Interviewer: The target is the cell division protein SepF from the TACK group: MKASPLNELSDVDYVKEEVSTGNIVILKITPLARKSFDDTKKAIHELSEFVAGIDGDIARLGEERIVVAPSGVKIWREKAGRGSG

The starting binder is an antibody Fv: VH: DVQLQESGPSLVKPSQTLSLTCSVTGDSVSRRYWSWIRKFPGNRLEYMGYVFPDGDTNYNPSLKSRISITRDTSKNQYYLDLNSVTTEDTATYYCANLSLQYWGQGTLVTVSA VL: DIVLTQSPATLSVTPGNSVSLSCRASQSVRRLLHWYQQKSHESPRLLIKYANILNSGIPSRFRGRGRGTRFRLSINSVETEDFGMYFCQQSSRRSYTFGGGTKLEIK

Structure prediction before any mutation:
Amino acid sequence: MKASPLNELSDVDYVKEEVSTGNIVILKITPLARKSFDDTKKAIHELSEFVAGIDGDIARLGEERIVVAPSGVKIWREKAGRGSG
Amino acid sequence: DVQLQESGPSLVKPSQTLSLTCSVTGDSVSRRYWSWIRKFPGNRLEYMGYVFPDGDTNYNPSLKSRISITRDTSKNQYYLDLNSVTTEDTATYYCANLSLQYWGQGTLVTVSA
Amino acid sequence: DIVLTQSPATLSVTPGNSVSLSCRASQSVRRLLHWYQQKSHESPRLLIKYANILNSGIPSRFRGRGRGTRFRLSINSVETEDFGMYFCQQSSRRSYTFGGGTKLEIK
Repeated sequence: MKASPLNELSDVDYVKEEVSTGNIVILKITPLARKSFDDTKKAIHELSEFVAGIDGDIARLGEERIVVAPSGVKIWREKAGRGSG
Repeated sequence: DVQLQESGPSLVKPSQTLSLTCSVTGDSVSRRYWSWIRKFPGNRLEYMGYVFPDGDTNYNPSLKSRISITRDTSKNQYYLDLNSVTTEDTATYYCANLSLQYWGQGTLVTVSA
Repeated sequence: DIVLTQSPATLSVTPGNSVSLSCRASQSVRRLLHWYQQKSHESPRLLIKYANILNSGIPSRFRGRGRGTRFRLSINSVETEDFGMYFCQQSSRRSYTFGGGTKLEIK
């Protein structure tokens, strides 16, 4: 399991690489979100398409982070899942 | 099941605009990234570009002055327009999703006088 | 601009033998390298994604390896349905390019 900041849209390449090798990535989205809402949306959409393509998972973890999980790993969700991503 | 199907003319004259439609079923055009790819005679594949869920685009730089990829969410379709075609644009055109998991059947477009 | 060079251009093999196809990138694409098969009169079929992840429904005789600039696709015990074109494709830096292909034909 690795933690990483999302500073720019191209950082999704690193996340895809790490998750494709079996690592869970905790991604802090606030650095990019403060600079560009649109680029943050693009990053999340690309990561969502990526995990769907490998049968992985993605969810928010609070307001500032998302969890990106590899194939065969599912993210536990309780009633707080909407706000805690 | 996501299914993609290309439609449009099979013959286009030089200097005209090549216009193709991709009809999508089993998913929403507004939810995913959607792509156009072409295959030239001689088996060379070229990624032409894609459209983002919000309607924004990313084009192959070699085509950027001539290409337009648009969508119509009410019809669940997206489109390719390639301006000022020449015989070098003769190819089989495919629509596909961004990860190239789902492909249309392909449509041959011949550019000839 | 990332160029993918595939070798060999053509590979002749007797069914039952194993083969390995090469894809080289002009600069690192990390693990963002994918393999496709295209048979005559068919659309391309995704075989391997992200260097080594087998796509759903693809036989386990297909295997991908590599990272950075050097990648290989292996086919153990080639079957008659395996002949056709094989392409690598990279998706690094929101750039999408294909290799020139390797034709696998039955000896």

How does it sit?

Designer: Against a helical surface. I number each chain sequentially, with HC and LC marking the binder's heavy and light chains. HC Tyr33 rests on target His45 and Glu46, while HC Phe52 and Asp56 meet target Lys42. The LC loops cover target Asp13, Lys16, Glu17, Ser20 and Phe50, with salt bridges from LC Arg30 to target Glu17 and LC Arg94 to target Glu46. All structures and binding outcomes here are computed from a modelled interface, not measured.

Interviewer: What does the first trial, LC R30K/K49R, do?

Designer: Predicted affinity decreases sharply, and the model cannot place the binder reliably. Arg30 had lain across target Asp13, Tyr14 and Glu17, and framework Lys49 had hydrogen-bonded to target Gly53's backbone. Both swaps keep the charge, so shape may matter, but neither is isolated.

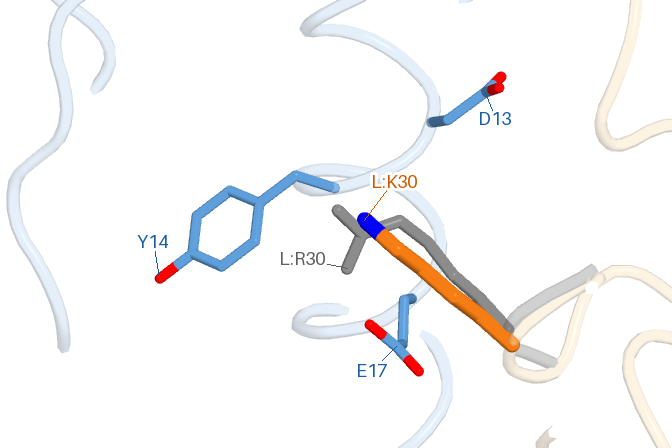
LC R30K overlaid on the earlier pose near target Asp13, Tyr14 and Glu17, with the old side chain gray, the new orange and the target blue. Throughout, dashed lines are the polar contacts of just the one model drawn; the text follows the consensus of the predictions, so the two can differ.

Interviewer: And HC D54I, in CDR-H2?

Designer: It badly underperforms in silico, with no dependable pose. Asp54 only grazed target Lys41 and Lys42, but its negative charge plausibly suits them.

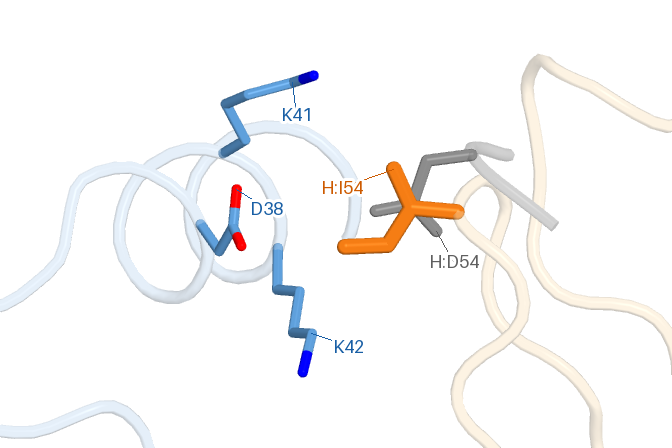
HC D54I with target Asp38, Lys41 and Lys42.

Interviewer: LC R94I, in CDR-L3?

Designer: That is predicted to weaken binding greatly, and the pose becomes uncertain. Arg94 had leaned on target Leu9 and paired with Glu46, a salt bridge isoleucine cannot make.

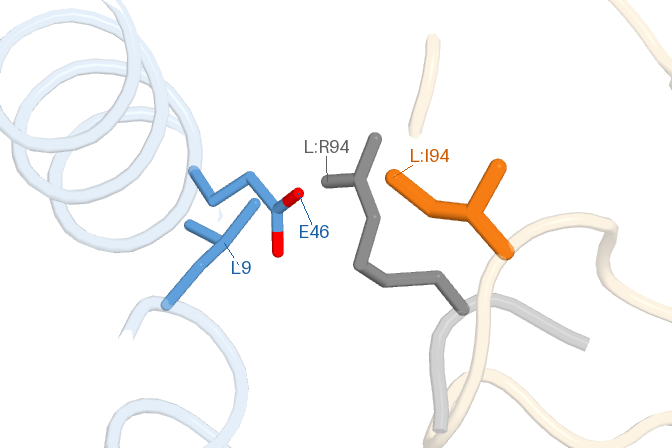
LC R94I with target Leu9 and Glu46.

Interviewer: What about HC P53N/LC R30F?

Designer: Predicted affinity decreases steeply, and no clear pose emerges. Pro53 brushed target His45, and phenylalanine lacks Arg30's charge for target Glu17. Either swap could be responsible.

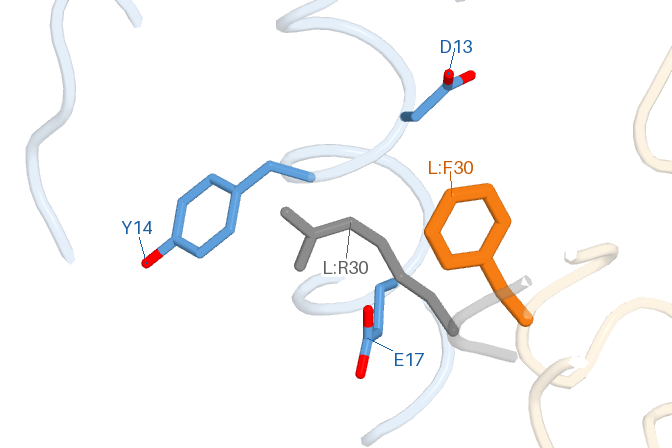
LC R30F with target Asp13, Tyr14 and Glu17.

Interviewer: LC S92V, in CDR-L3?

Designer: It outperforms the start in silico and becomes the reference, the design later swaps build on. Serine and valine both just skim target Asp13, so contacts don't explain the gain.

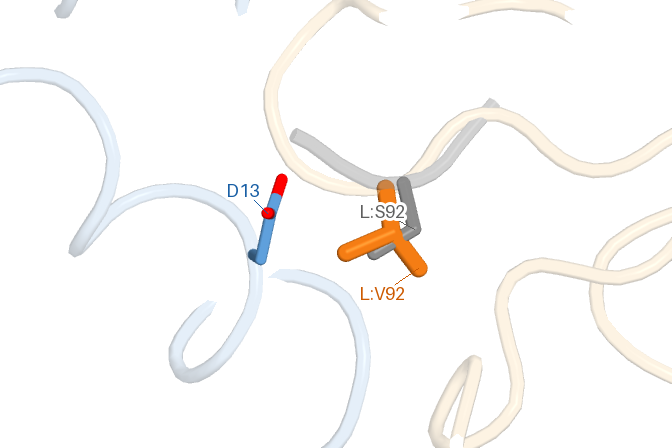
LC S92V with target Asp13.

Interviewer: LC Y50W, in CDR-L2?

Designer: It is predicted to weaken binding severely, leaving the placement unresolved. Tyr50 nestled against target Lys16, Ser20, Phe50 and Ile54, where tryptophan's larger ring system may not fit.

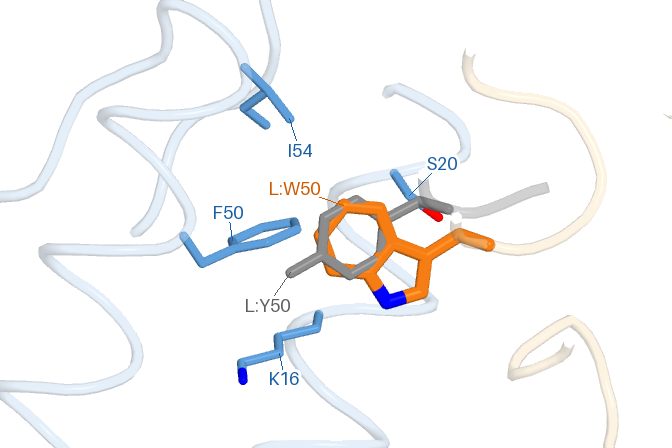
LC Y50W with target Lys16, Ser20, Phe50 and Ile54.

Interviewer: How does LC S91Y fare?

Designer: Predicted affinity holds level, so the reference stays. Serine hardly reached target Asp13, whereas tyrosine lies against target Glu46 and hydrogen-bonds to it. HC Leu98 and LC Val92 gain contact too, yet the additions bring no net benefit.

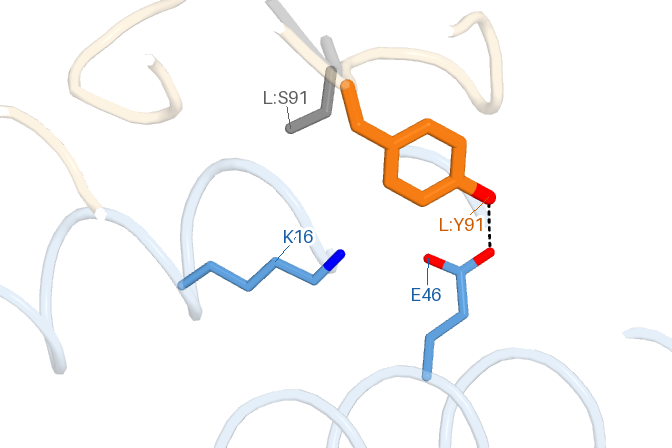
LC S91Y with target Lys16 and Glu46.

Interviewer: HC R31Y, in CDR-H1?

Designer: It matches the reference in silico. The hydrogen bond to target His45 comes from this residue's backbone, and tyrosine keeps it.

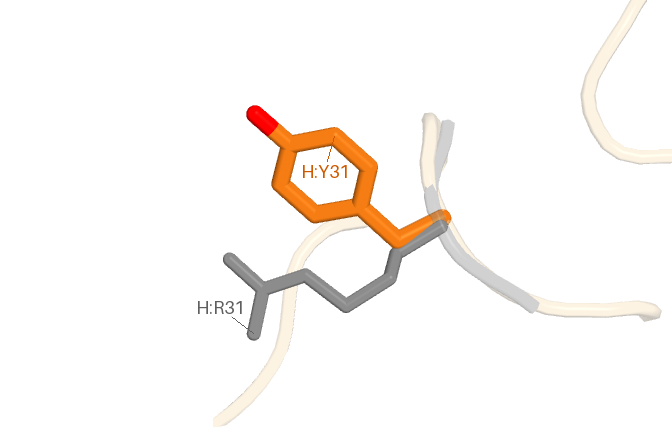
Close-up of HC R31Y.

Interviewer: LC R94Y?

Designer: Predicted affinity decreases. The salt bridge to target Glu46 goes, and tyrosine only grazes target Leu9. LC Arg93 gains contact with target Leu9, Ser10 and Asp13, apparently without compensating.

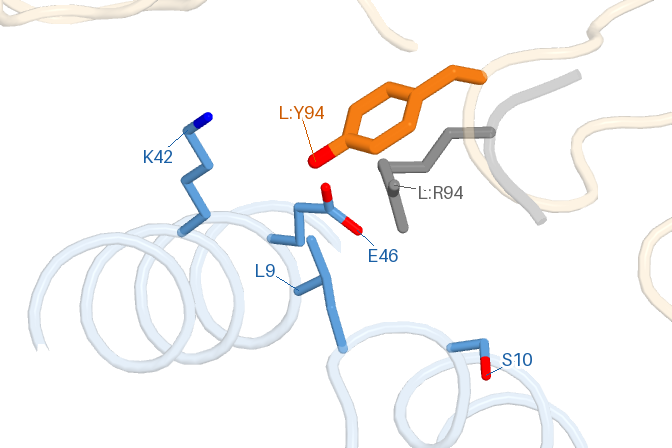
LC R94Y with target Leu9, Ser10, Lys42 and Glu46.

Interviewer: HC R31P?

Designer: Predicted binding is essentially unchanged. Proline loses the backbone bond to target His45 and makes no lasting contact, suggesting that bond is dispensable.

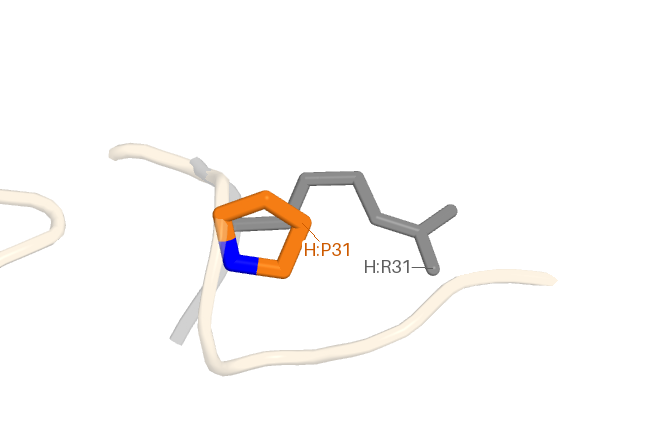
Close-up of HC R31P.

Interviewer: HC Y50I, in CDR-H2?

Designer: It underperforms in silico by a wide margin. Tyr50 was only lightly touching target Glu46; isoleucine loses that, while LC Arg93 picks up target Ser10. So small a change hardly explains the drop, though the ring may support neighboring loops.

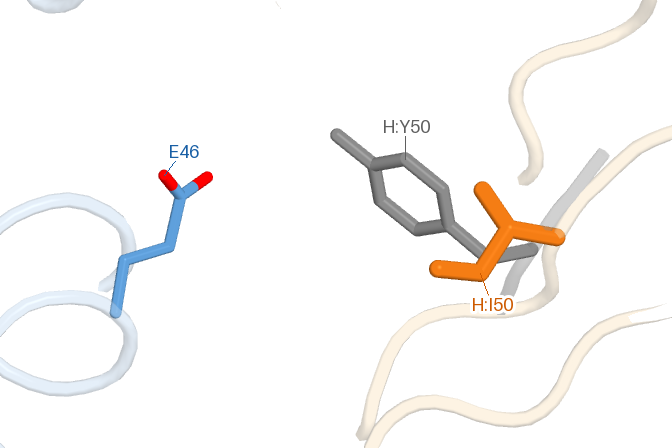
HC Y50I with target Glu46.

Interviewer: HC D54G?

Designer: Predicted affinity decreases markedly. Glycine gives up the light contact with target Lys41, although HC Asp56 settles against target Lys42. Isoleucine and glycine both remove the charge, so I infer that these lysines favor an acid nearby.

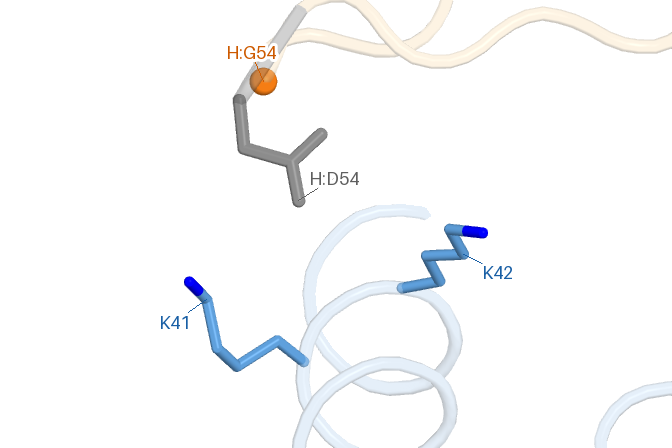
HC D54G with target Lys41 and Lys42.

Interviewer: LC R94K?

Designer: It is predicted to weaken binding. Lysine stays positive but holds neither target Leu9 nor Glu46, perhaps lacking arginine's reach and hydrogen-bonding geometry.

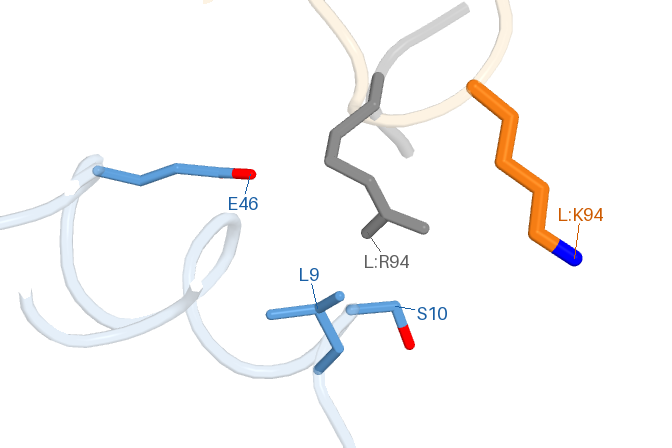
LC R94K with target Leu9, Ser10 and Glu46.

Interviewer: LC R30N, in CDR-L1?

Designer: It heavily underperforms in silico, without a trustworthy pose. This swap isolates position 30: short, neutral asparagine probably cannot replace arginine's span across target Asp13 and Tyr14 or its bridge to Glu17.

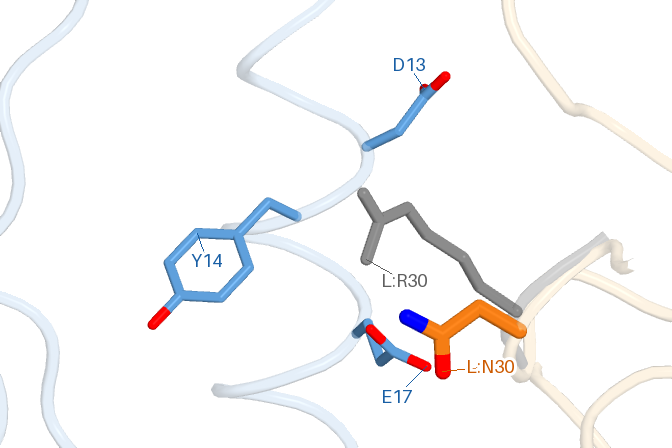
LC R30N overlaid on the earlier pose near target Asp13, Tyr14 and Glu17.

Interviewer: LC L32I/Y50L?

Designer: Predicted affinity decreases substantially, and the binder sits differently. Position 32 moves from target Asp13 and Lys16 to Phe50. Leu50 keeps target Ser20 and Ile54 but loses Lys16 and Phe50. The two effects can't be separated.

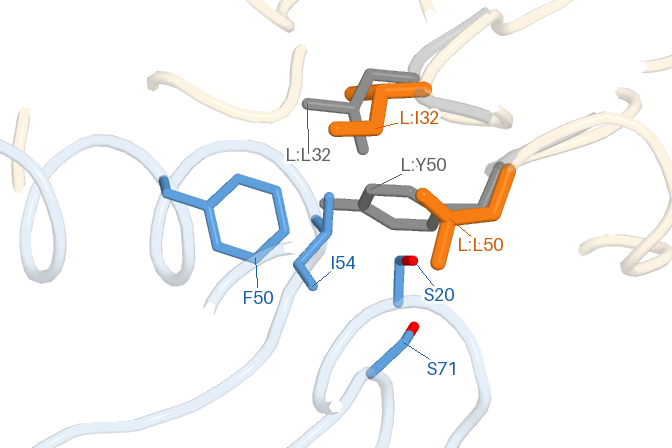
LC L32I/Y50L, with the old binder overlaid on the new pose, near target Ser20, Phe50, Ile54 and Ser71.

Interviewer: HC Y33L/LC R94V?

Designer: This pair is predicted to strengthen binding and becomes the reference. Leu33 keeps target His45 but gives up tyrosine's contact with Glu46 and its bond to the Lys42 backbone. Val94 makes no stable contact. Meanwhile HC Tyr50 hydrogen-bonds to target Glu46, HC Phe52 closes against it, and HC Asp56 rests on target Lys42. Smaller side chains may let these neighbors approach, but neither swap can be credited alone.

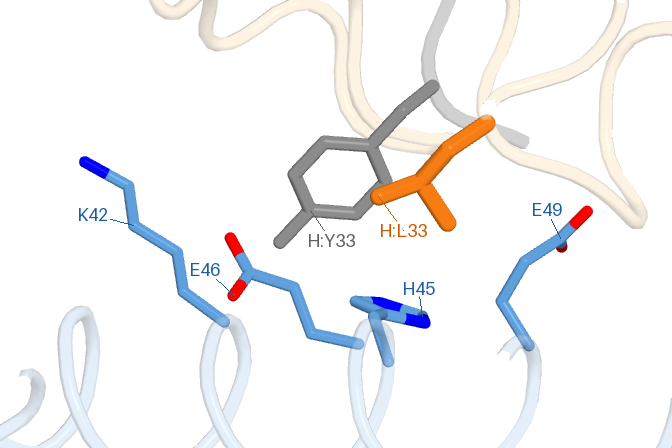
HC Y33L with target Lys42, His45, Glu46 and Glu49.

Interviewer: HC S99R, in CDR-H3?

Designer: It ties with the reference in silico. Serine skimmed target Glu49; arginine bridges to it, bonds to its backbone and reaches Ala52 and Gly53. HC Leu33 also meets Glu49, but HC Arg32 and Asn97 lose their bonds to it, and HC Asp56 nears the like-charged target Asp38. Gains and losses seem to cancel.

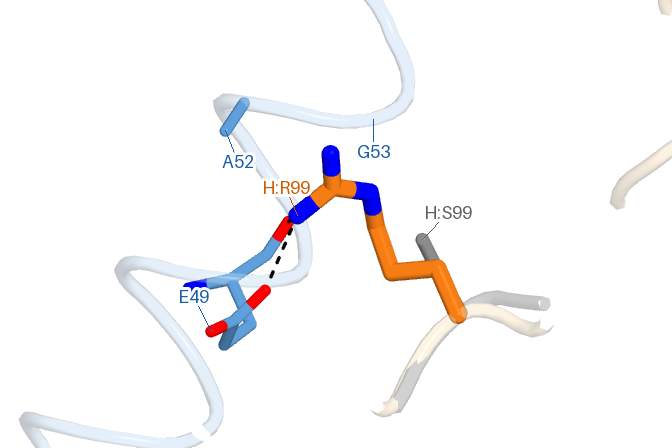
HC S99R with target Glu49, Ala52 and Gly53.

Interviewer: HC R32S, in CDR-H1?

Designer: Predicted affinity stays about the same. Arg32's packing and salt bridge with target Glu49 shrink to a glancing touch, so that pairing appears to add little.

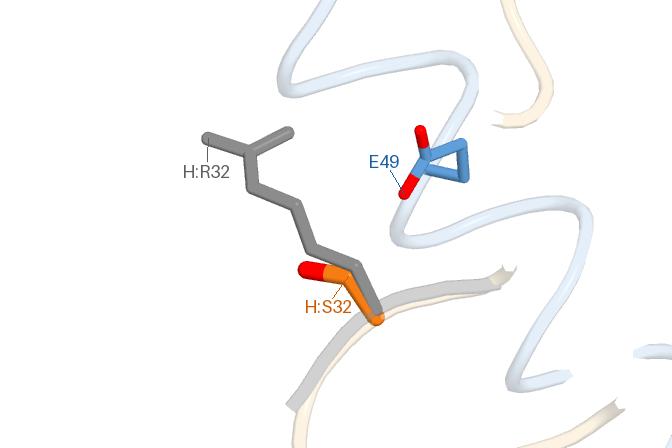
HC R32S with target Glu49.

Interviewer: Which design comes out best?

Designer: The one carrying LC S92V and HC Y33L/LC R94V. It far outperforms the start in silico, with a confidently modelled interface: VH: DVQLQESGPSLVKPSQTLSLTCSVTGDSVSRRLWSWIRKFPGNRLEYMGYVFPDGDTNYNPSLKSRISITRDTSKNQYYLDLNSVTTEDTATYYCANLSLQYWGQGTLVTVSA VL: DIVLTQSPATLSVTPGNSVSLSCRASQSVRRLLHWYQQKSHESPRLLIKYANILNSGIPSRFRGRGRGTRFRLSINSVETEDFGMYFCQQSVRVSYTFGGGTKLEIK

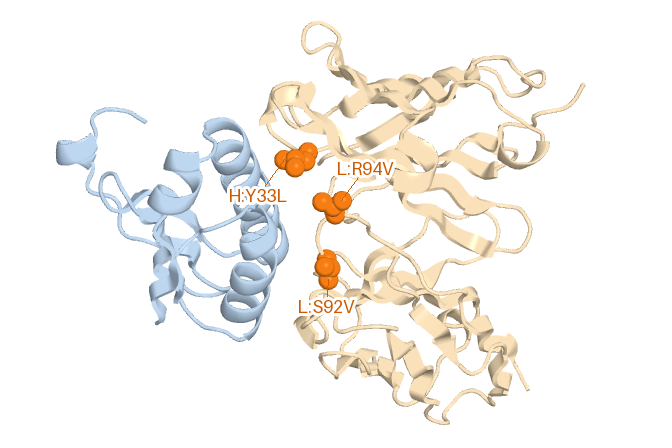
The final complex, with the target pale blue, the binder pale orange and the changed side chains as orange spheres.

Interviewer: What does this target want from a binder?

Designer: The predictions favor matched charges at either end of the site: arginine at LC 30 for target Glu17, and aspartates at HC 54 and 56, which in the final design bridge to target Lys41 and Lys42. They favor tyrosine at LC 50 against target Ser20, Phe50 and Ile54, and at HC 50 for target Glu46.

Glu46 seems to want a partner, but that partner can change. Replacing LC Arg94 alone lowers predicted affinity in every version tried, yet valine works alongside HC Leu33, with LC Arg93 supplying the salt bridge in the final model. Valine is also favored at LC 92, while HC 31 and 32 look tolerant.

The predictions argue against stripping the charge from LC 30 or HC 54, enlarging LC 50, losing the ring at HC 50, or assuming lysine can stand in for arginine. Extra contacts at target Glu46 or Glu49 do not by themselves raise predicted affinity.